Researcher: The target is the DNA replication protein DnaD from Bacillus, possibly a single domain of it.

Target sequence: MNSNVIQVARINLQGNTLDQGWFKYLTLENGKPYMVAITILSEIFYWYKPTEIKDERTNEIQYKQKFKADKLQKSYQQLADSFGFTKRQVQEACKYLIKRELIAIEFRTIIVNGTRHNNVMYVEPIVKNIEKISILYQEPITSESDTLLH

Starting minibinder sequence: MTEEEEAQRWQQRFVEMFDELMAARRARRAGDDDDDETLAEYRRKRQAFAQFIEEADEFFFNRQ

Modeller: Every structure and effect on binding here is a computed prediction, presumably a reasonable guess, and not a measurement.

Researcher: The first step edits the binder with Q11L, M22H, R29M and F49N. What happens?

Modeller: Computed binding goes down sharply. In the starting design, binder Gln11 hydrogen-bonds to target Gln20 and lies against Phe23, while binder Arg29 grazes target Tyr46. Binder Met22 and Phe49 both meet target Phe83, with Phe49 also covering target Thr39 and Phe85. The variant cannot be placed reliably, so its contacts are unknown. Trading the Phe49 ring for a small polar amide on that hydrophobic patch is one likely cost.

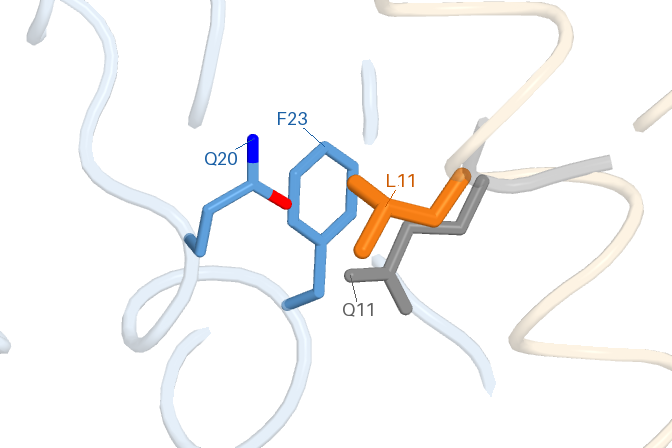
Q11L, laid onto the earlier pose near target Gln20 and Phe23, with the old side chain gray, the new one orange and target residues blue. Dashes in these pictures mark polar contacts in a single prediction; the text counts only contacts that most of the models share.

Researcher: Back on the starting design, what about F18M, L21R, R29K and I53L?

Modeller: This variant is predicted to bind far more weakly, with no dependable placement. Originally, binder Phe18 rests on target Leu18, Thr39 and Ser42, binder Leu21 on target Phe83, and binder Ile53 on target Met35 and Phe85. Reshaping these contacts while putting a charge beside Phe83 may be too disruptive.

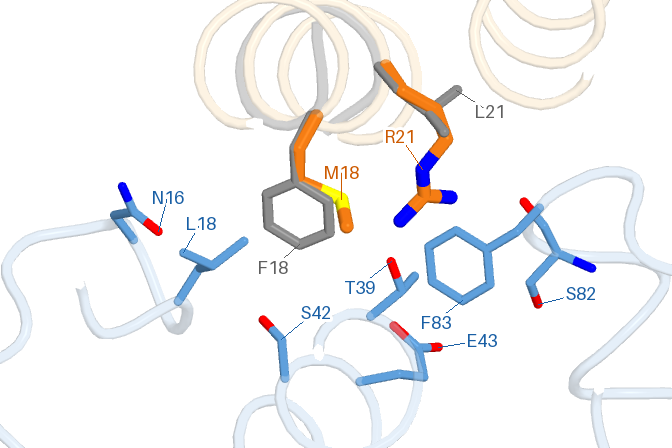
F18M and L21R, laid onto the earlier pose near target Leu18, Thr39, Ser42 and Phe83.

Researcher: And Q11I with D19A, both in the first helix?

Modeller: Computed binding goes up, and this becomes the running best. Binder Ile11 gives up the hydrogen bond to target Gln20 but keeps Phe23 and reaches Pro33. Binder Ala19 loses the aspartate's bond to target Asn16. Better hydrophobic packing plausibly outweighs the lost bonds, though the edits' effects cannot be separated.

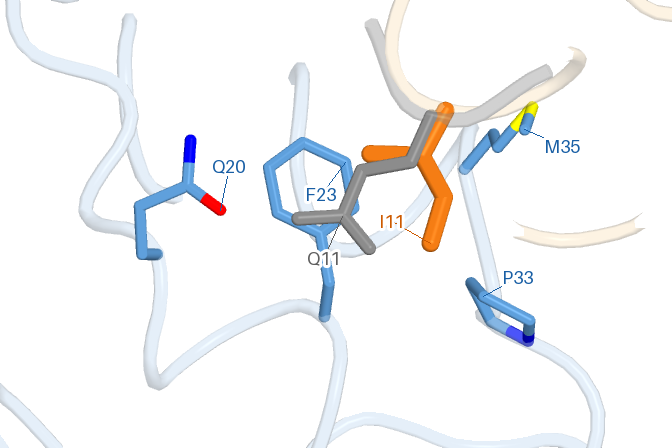
Q11I among target Gln20, Phe23, Pro33 and Met35.

Researcher: With those carried forward, what do L21F and R46P do?

Modeller: They are expected to reduce affinity greatly. Binder Arg46 hydrogen-bonds to the backbone of target Asp81 and lies along Ser82, Phe83 and Gly84. Proline retains only Phe83, which binder position 21 also still touches, and binder Tyr42 loses its bond to the Ser82 backbone. Proline cannot donate a hydrogen bond and may also distort the second helix.

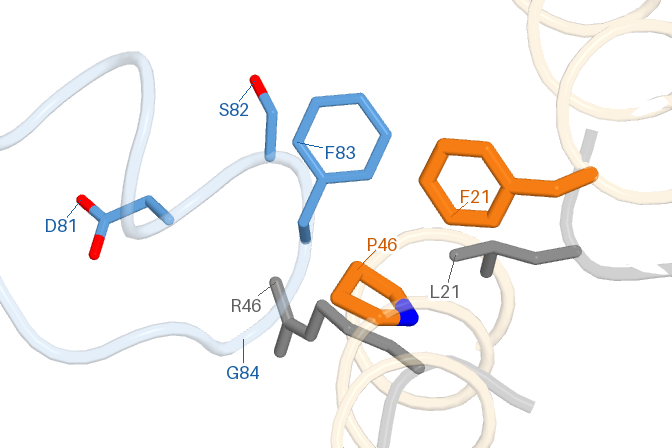
R46P and L21F beside target Asp81, Ser82, Phe83 and Gly84.

Researcher: How about R46Y with A56G?

Modeller: Computed binding falls steeply, and the binder's position becomes uncertain. Tyrosine probably cannot reproduce the arginine's bond to target Asp81. Glycine removes the methyl group that binder Ala56 sets against target Met35, and it tends to loosen helices.

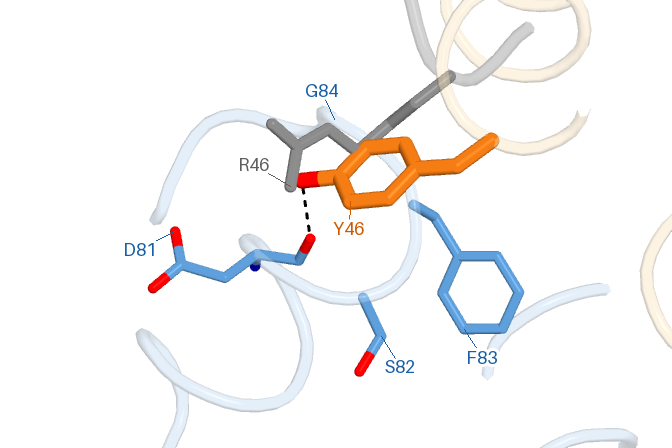
R46Y next to the target stretch from Asp81 to Gly84.

Researcher: What comes of Q8Y and L21I?

Modeller: The design is predicted to bind much more weakly. Binder Gln8 only brushes target Gln20, and tyrosine finds no lasting partner. Binder Ile21 still meets target Phe83. The first helix even gains contacts, while binder Ala56 leaves target Met35. These shifts do not explain so large a drop.

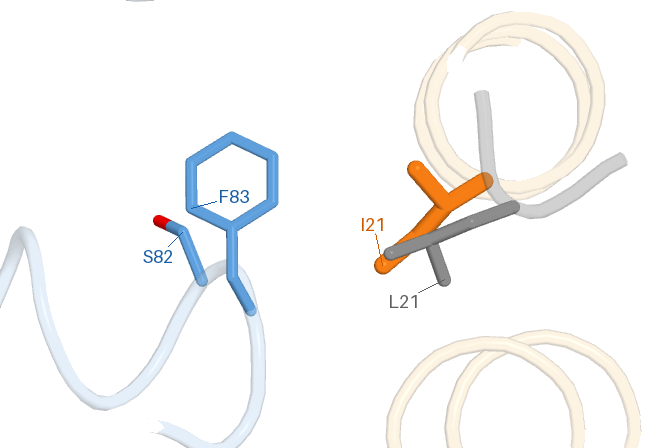
L21I beside target Ser82 and Phe83.

Researcher: What about F52H and D57Q, in the second helix?

Modeller: The pair is expected to enhance affinity, and both edits join the running best. Binder His52 loses the phenylalanine's faint touch on target Met35. Binder Gln57 just reaches target Tyr34, Met35 and Val36, where aspartate had no stable contact. A longer, neutral side chain may suit that largely nonpolar surface, but such light contacts are thin evidence.

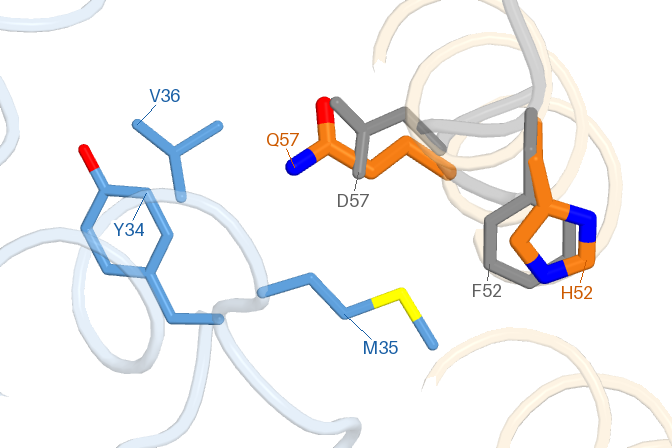
D57Q and F52H near target Tyr34, Met35 and Val36.

Researcher: From there, how do F18H and F60L fare?

Modeller: Computed binding goes down. In the running best, binder Phe18 contacts target Asn16 and Leu18, and histidine keeps only Leu18. Binder Phe60 makes a backbone hydrogen bond to target Asn30 and sits against Lys32, Pro33 and Met35, while leucine keeps only Lys32. Both sites seem to favor a broad hydrophobic ring.

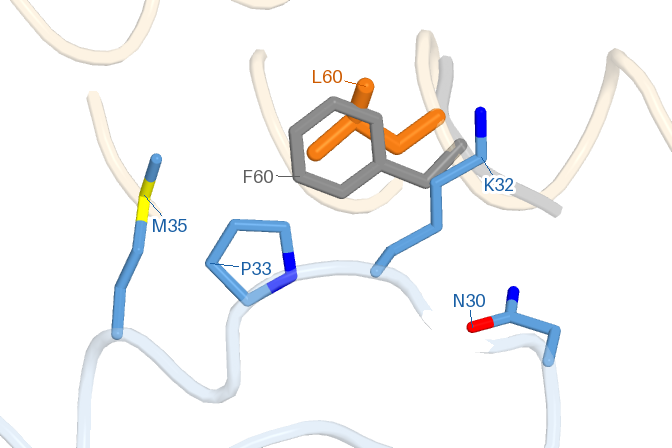
F60L with target Asn30, Lys32, Pro33 and Met35.

Researcher: Suppose the edits are L21M, F49Q, F61L and Q64I.

Modeller: Predicted binding is far weaker, and no trustworthy complex emerges. Beforehand, binder Phe61 touches target Leu28 and Asn30, binder Gln64 touches that same Asn30, and binder Leu21 meets target Phe83. As in the first step, an amide replaces binder Phe49 against target Phe83 and Phe85, which makes that edit a suspect.

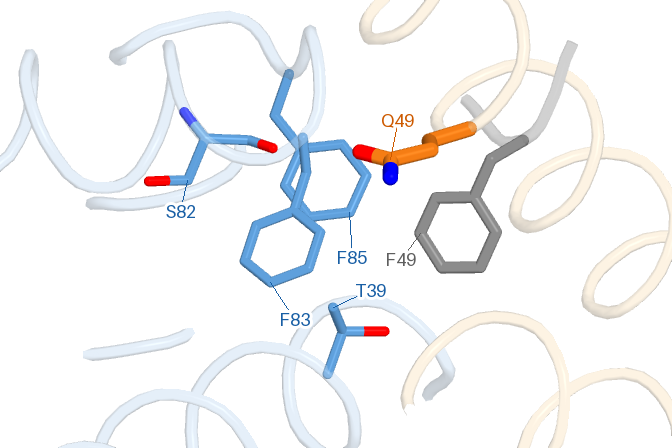
F49Q near target Thr39, Ser82, Phe83 and Phe85.

Researcher: What does R25V do alongside R46Y?

Modeller: Together they send computed binding down a long way, leaving the new contacts unresolved. Binder Arg25 forms a salt bridge with target Glu43, which valine cannot make. Removing it along with the arginine that bonds to target Asp81 probably strips away important polar anchors.

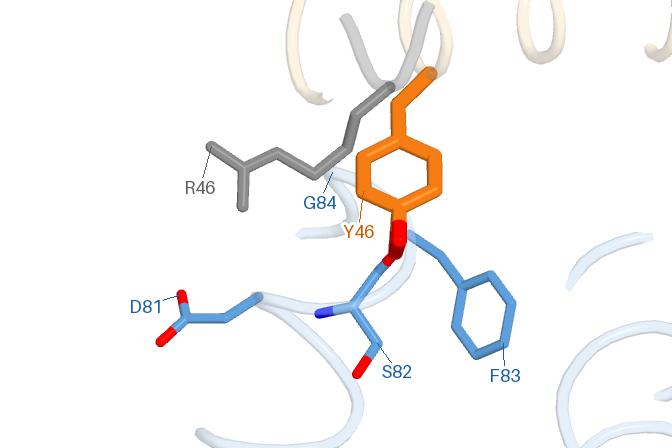
R46Y alongside target Asp81, Ser82, Phe83 and Gly84.

Researcher: And I11S with Y42R?

Modeller: That design is predicted to bind more weakly. Binder Ser11 keeps target Phe23 but misses Pro33, consistent with this spot preferring a larger, nonpolar residue. Binder Arg42 does not replace the tyrosine's bond to the target Ser82 backbone. Nearby, binder Leu21 slips off target Phe83, and binder Arg46 off target Gly84.

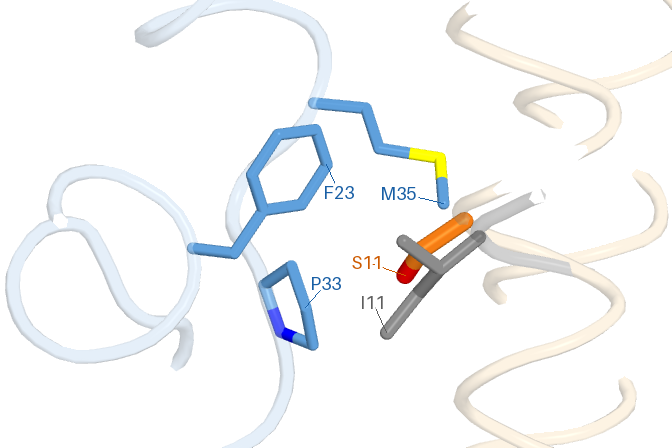
I11S beside target Phe23, Pro33 and Met35.

Researcher: How does the combination of Y42E and F49M turn out?

Modeller: It is expected to reduce affinity severely, and the binding arrangement is unclear. Charged glutamate cannot donate the bond that binder Tyr42 makes to target Ser82. Methionine is hydrophobic, but may be a poor substitute for a flat ring against target Phe83 and Phe85.

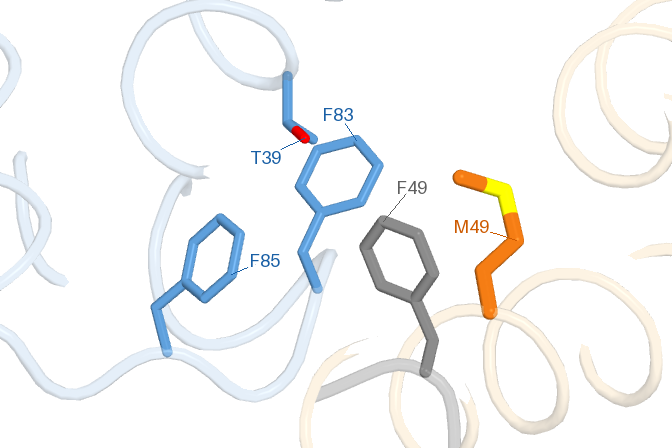
F49M among target Thr39, Phe83 and Phe85.

Researcher: What about R25S, Y42T, R46T and F60W?

Modeller: Computed binding drops heavily. The short replacements at binder positions 25, 42 and 46 lose the links to target Glu43, Ser82 and Asp81 respectively, presumably for lack of reach. Binder Trp60 still covers target Lys32, Pro33 and Met35, but the backbone bond to Asn30 is gone.

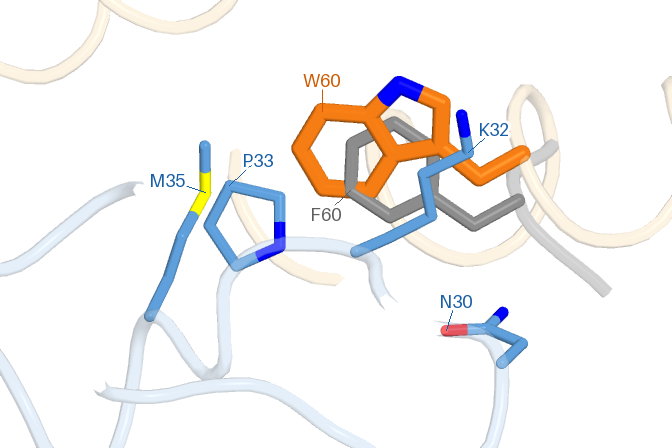
F60W near target Asn30, Lys32, Pro33 and Met35.

Researcher: What follows from F18E and F61N?

Modeller: The variant is predicted to bind much more weakly. Binder Glu18 gains a hydrogen bond to target Ser42 but gives up the ring's packing against Asn16 and Leu18. Binder Asn61 merely skims target Leu28, Asn30 and Lys32. The new bond probably cannot repay the lost packing and the cost of partly burying a charge.

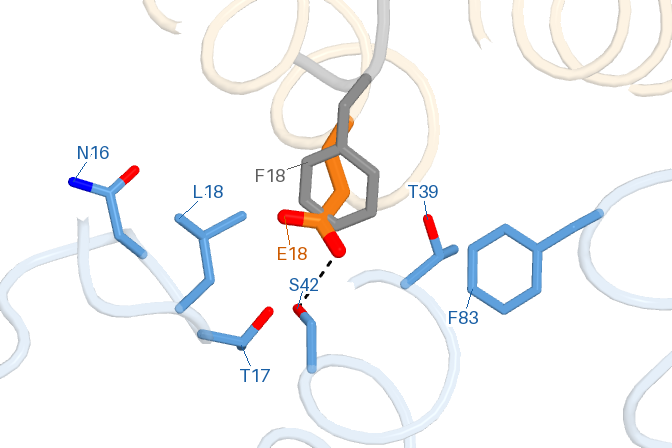
F18E amid target Asn16, Leu18, Thr39, Ser42 and Phe83.

Researcher: And a step with A7I, R29M, I53V and F61R?

Modeller: Computed binding goes up, making this the running best. Binder Ile7 settles against target Lys32 and Pro33, where alanine hardly reached Lys32. Binder Val53 keeps target Phe85 but releases Met35, whose backbone now hydrogen-bonds with binder Gln57. Binder Met29 has no lasting contact, and binder Arg61 only grazes target Asn30. The added packing and bond may outweigh the losses, though no single edit can take the credit.

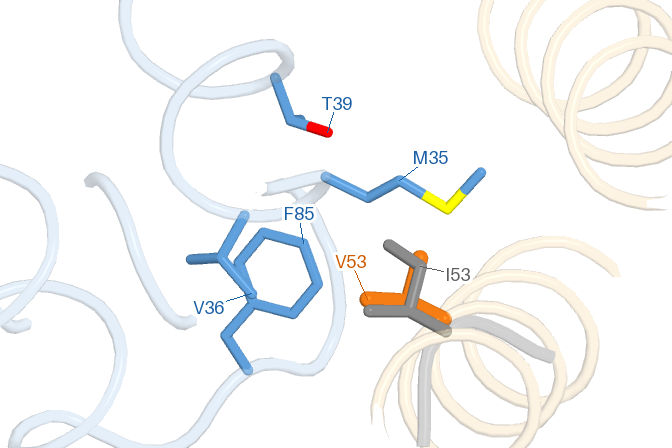
I53V with target Met35, Val36, Thr39 and Phe85.

Researcher: Building on that, what do F18S, R25A, R46S and F60N give?

Modeller: They are expected to reduce affinity drastically, with no reliable fit to the target. Smaller residues replace the binder's rings at target Leu18 and Pro33 and its arginines at target Glu43 and Asp81, so support is probably lost across the interface.

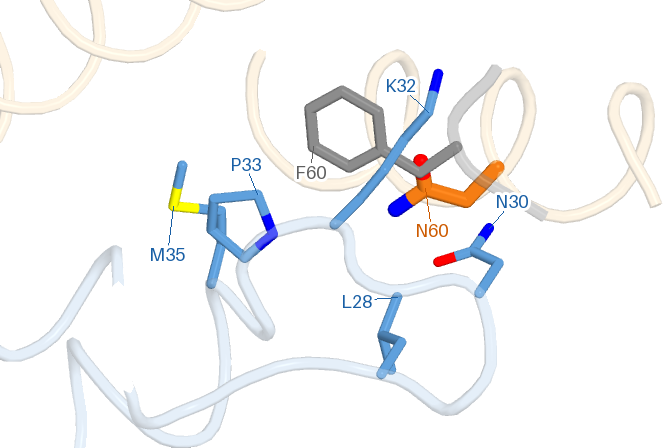
F60N near target Leu28, Asn30, Lys32, Pro33 and Met35.

Researcher: How about R25T with R46Y?

Modeller: Computed binding goes down sharply. Binder Thr25 loses the salt bridge to target Glu43, and binder Tyr46 touches only target Gly84, with no bond to Asp81. New contacts elsewhere, such as binder Arg26 on target Tyr46, apparently do not compensate.

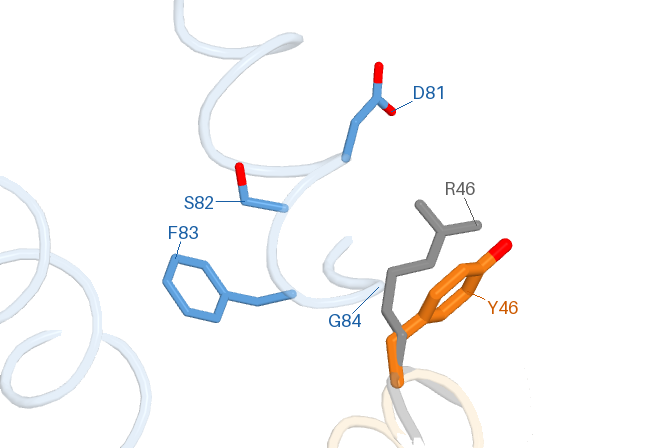
R46Y by target Asp81, Ser82, Phe83 and Gly84.

Researcher: What happens with E3D, F49I, A50L and F60W?

Modeller: The result is predicted to bind far more weakly. Binder Ile49 loses the ring's hold on target Thr39, Phe83 and Phe85, although binder Leu50 now reaches Phe85 as well as Gly84. Binder Trp60 loses target Met35 and the Asn30 bond, and binder Asp3 loses a marginal contact with target Lys32. Hydrophobicity seems insufficient without a matching shape.

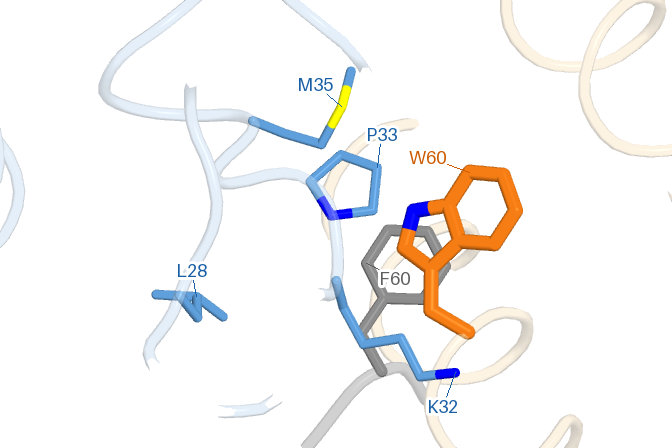
F60W beside target Leu28, Lys32, Pro33 and Met35.

Researcher: And F18Y with M22I?

Modeller: Computed binding is about unchanged, so the running best stays. Binder Tyr18 keeps target Asn16 and Leu18, adds Thr39, Ser42 and Phe83, and hydrogen-bonds to Ser42. Binder Ile22 keeps target Asn16 but loses the methionine's contact with Phe83. The effects may cancel, or both may be small.

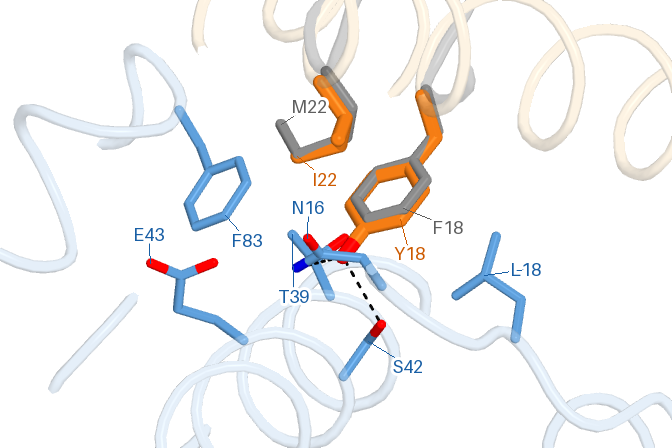
F18Y and M22I among target Asn16, Leu18, Thr39, Ser42 and Phe83.

Researcher: Which design is best overall?

Modeller: The one carrying A7I, Q11I, D19A, R29M, F52H, I53V, D57Q and F61R. It is predicted to bind far more tightly than the start, with a confidently modelled interface.

Its sequence: MTEEEEIQRWIQRFVEMFAELMAARRARMAGDDDDDETLAEYRRKRQAFAQHVEEAQEFFRNRQ

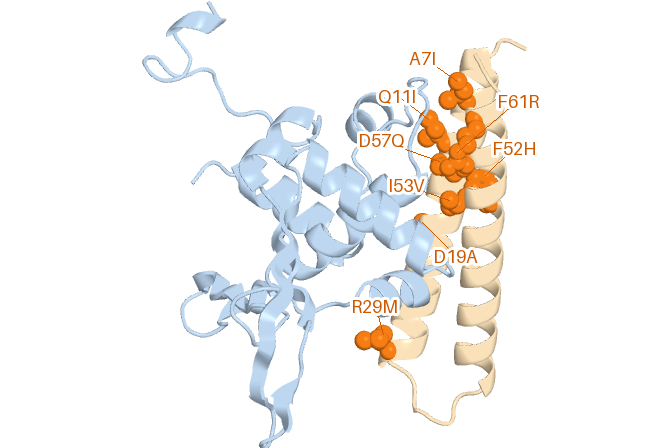
The whole final complex, with the target pale blue, the binder pale orange and side chains that differ from the start as orange spheres.

Researcher: So what does this target want from a binder?

Modeller: The predictions favor an aromatic core with long polar side chains alongside it, though the grouped edits make each preference an inference. Binder Phe49 covers target Thr39, Phe83 and Phe85, and binder Phe60 covers target Lys32, Pro33 and Met35. Binder Phe14, never edited, lies against target Leu18, Phe23, Met35 and Ile38. Binder position 18 suits phenylalanine, or apparently tyrosine, against target Leu18.

Around that core, they favor isoleucine at binder positions 7 and 11 by target Pro33, binder Leu21 and Met22 by target Phe83, and compact nonpolar residues at binder positions 50, 53 and 56. The polar links to keep run from binder Arg25 to target Glu43, and from binder Tyr42, Arg46 and Gln57 to the target backbone at Ser82, Asp81 and Met35 respectively. Binder positions 19, 29, 52 and 61 appear more forgiving.

The predictions argue against small polar or charged residues in place of the core rings, shortened polar anchors, and proline or glycine in the second helix. Even conservative swaps deserve caution: computed binding goes down in every variant that replaces binder Leu21, Phe49 or Phe60, including those that keep the position hydrophobic.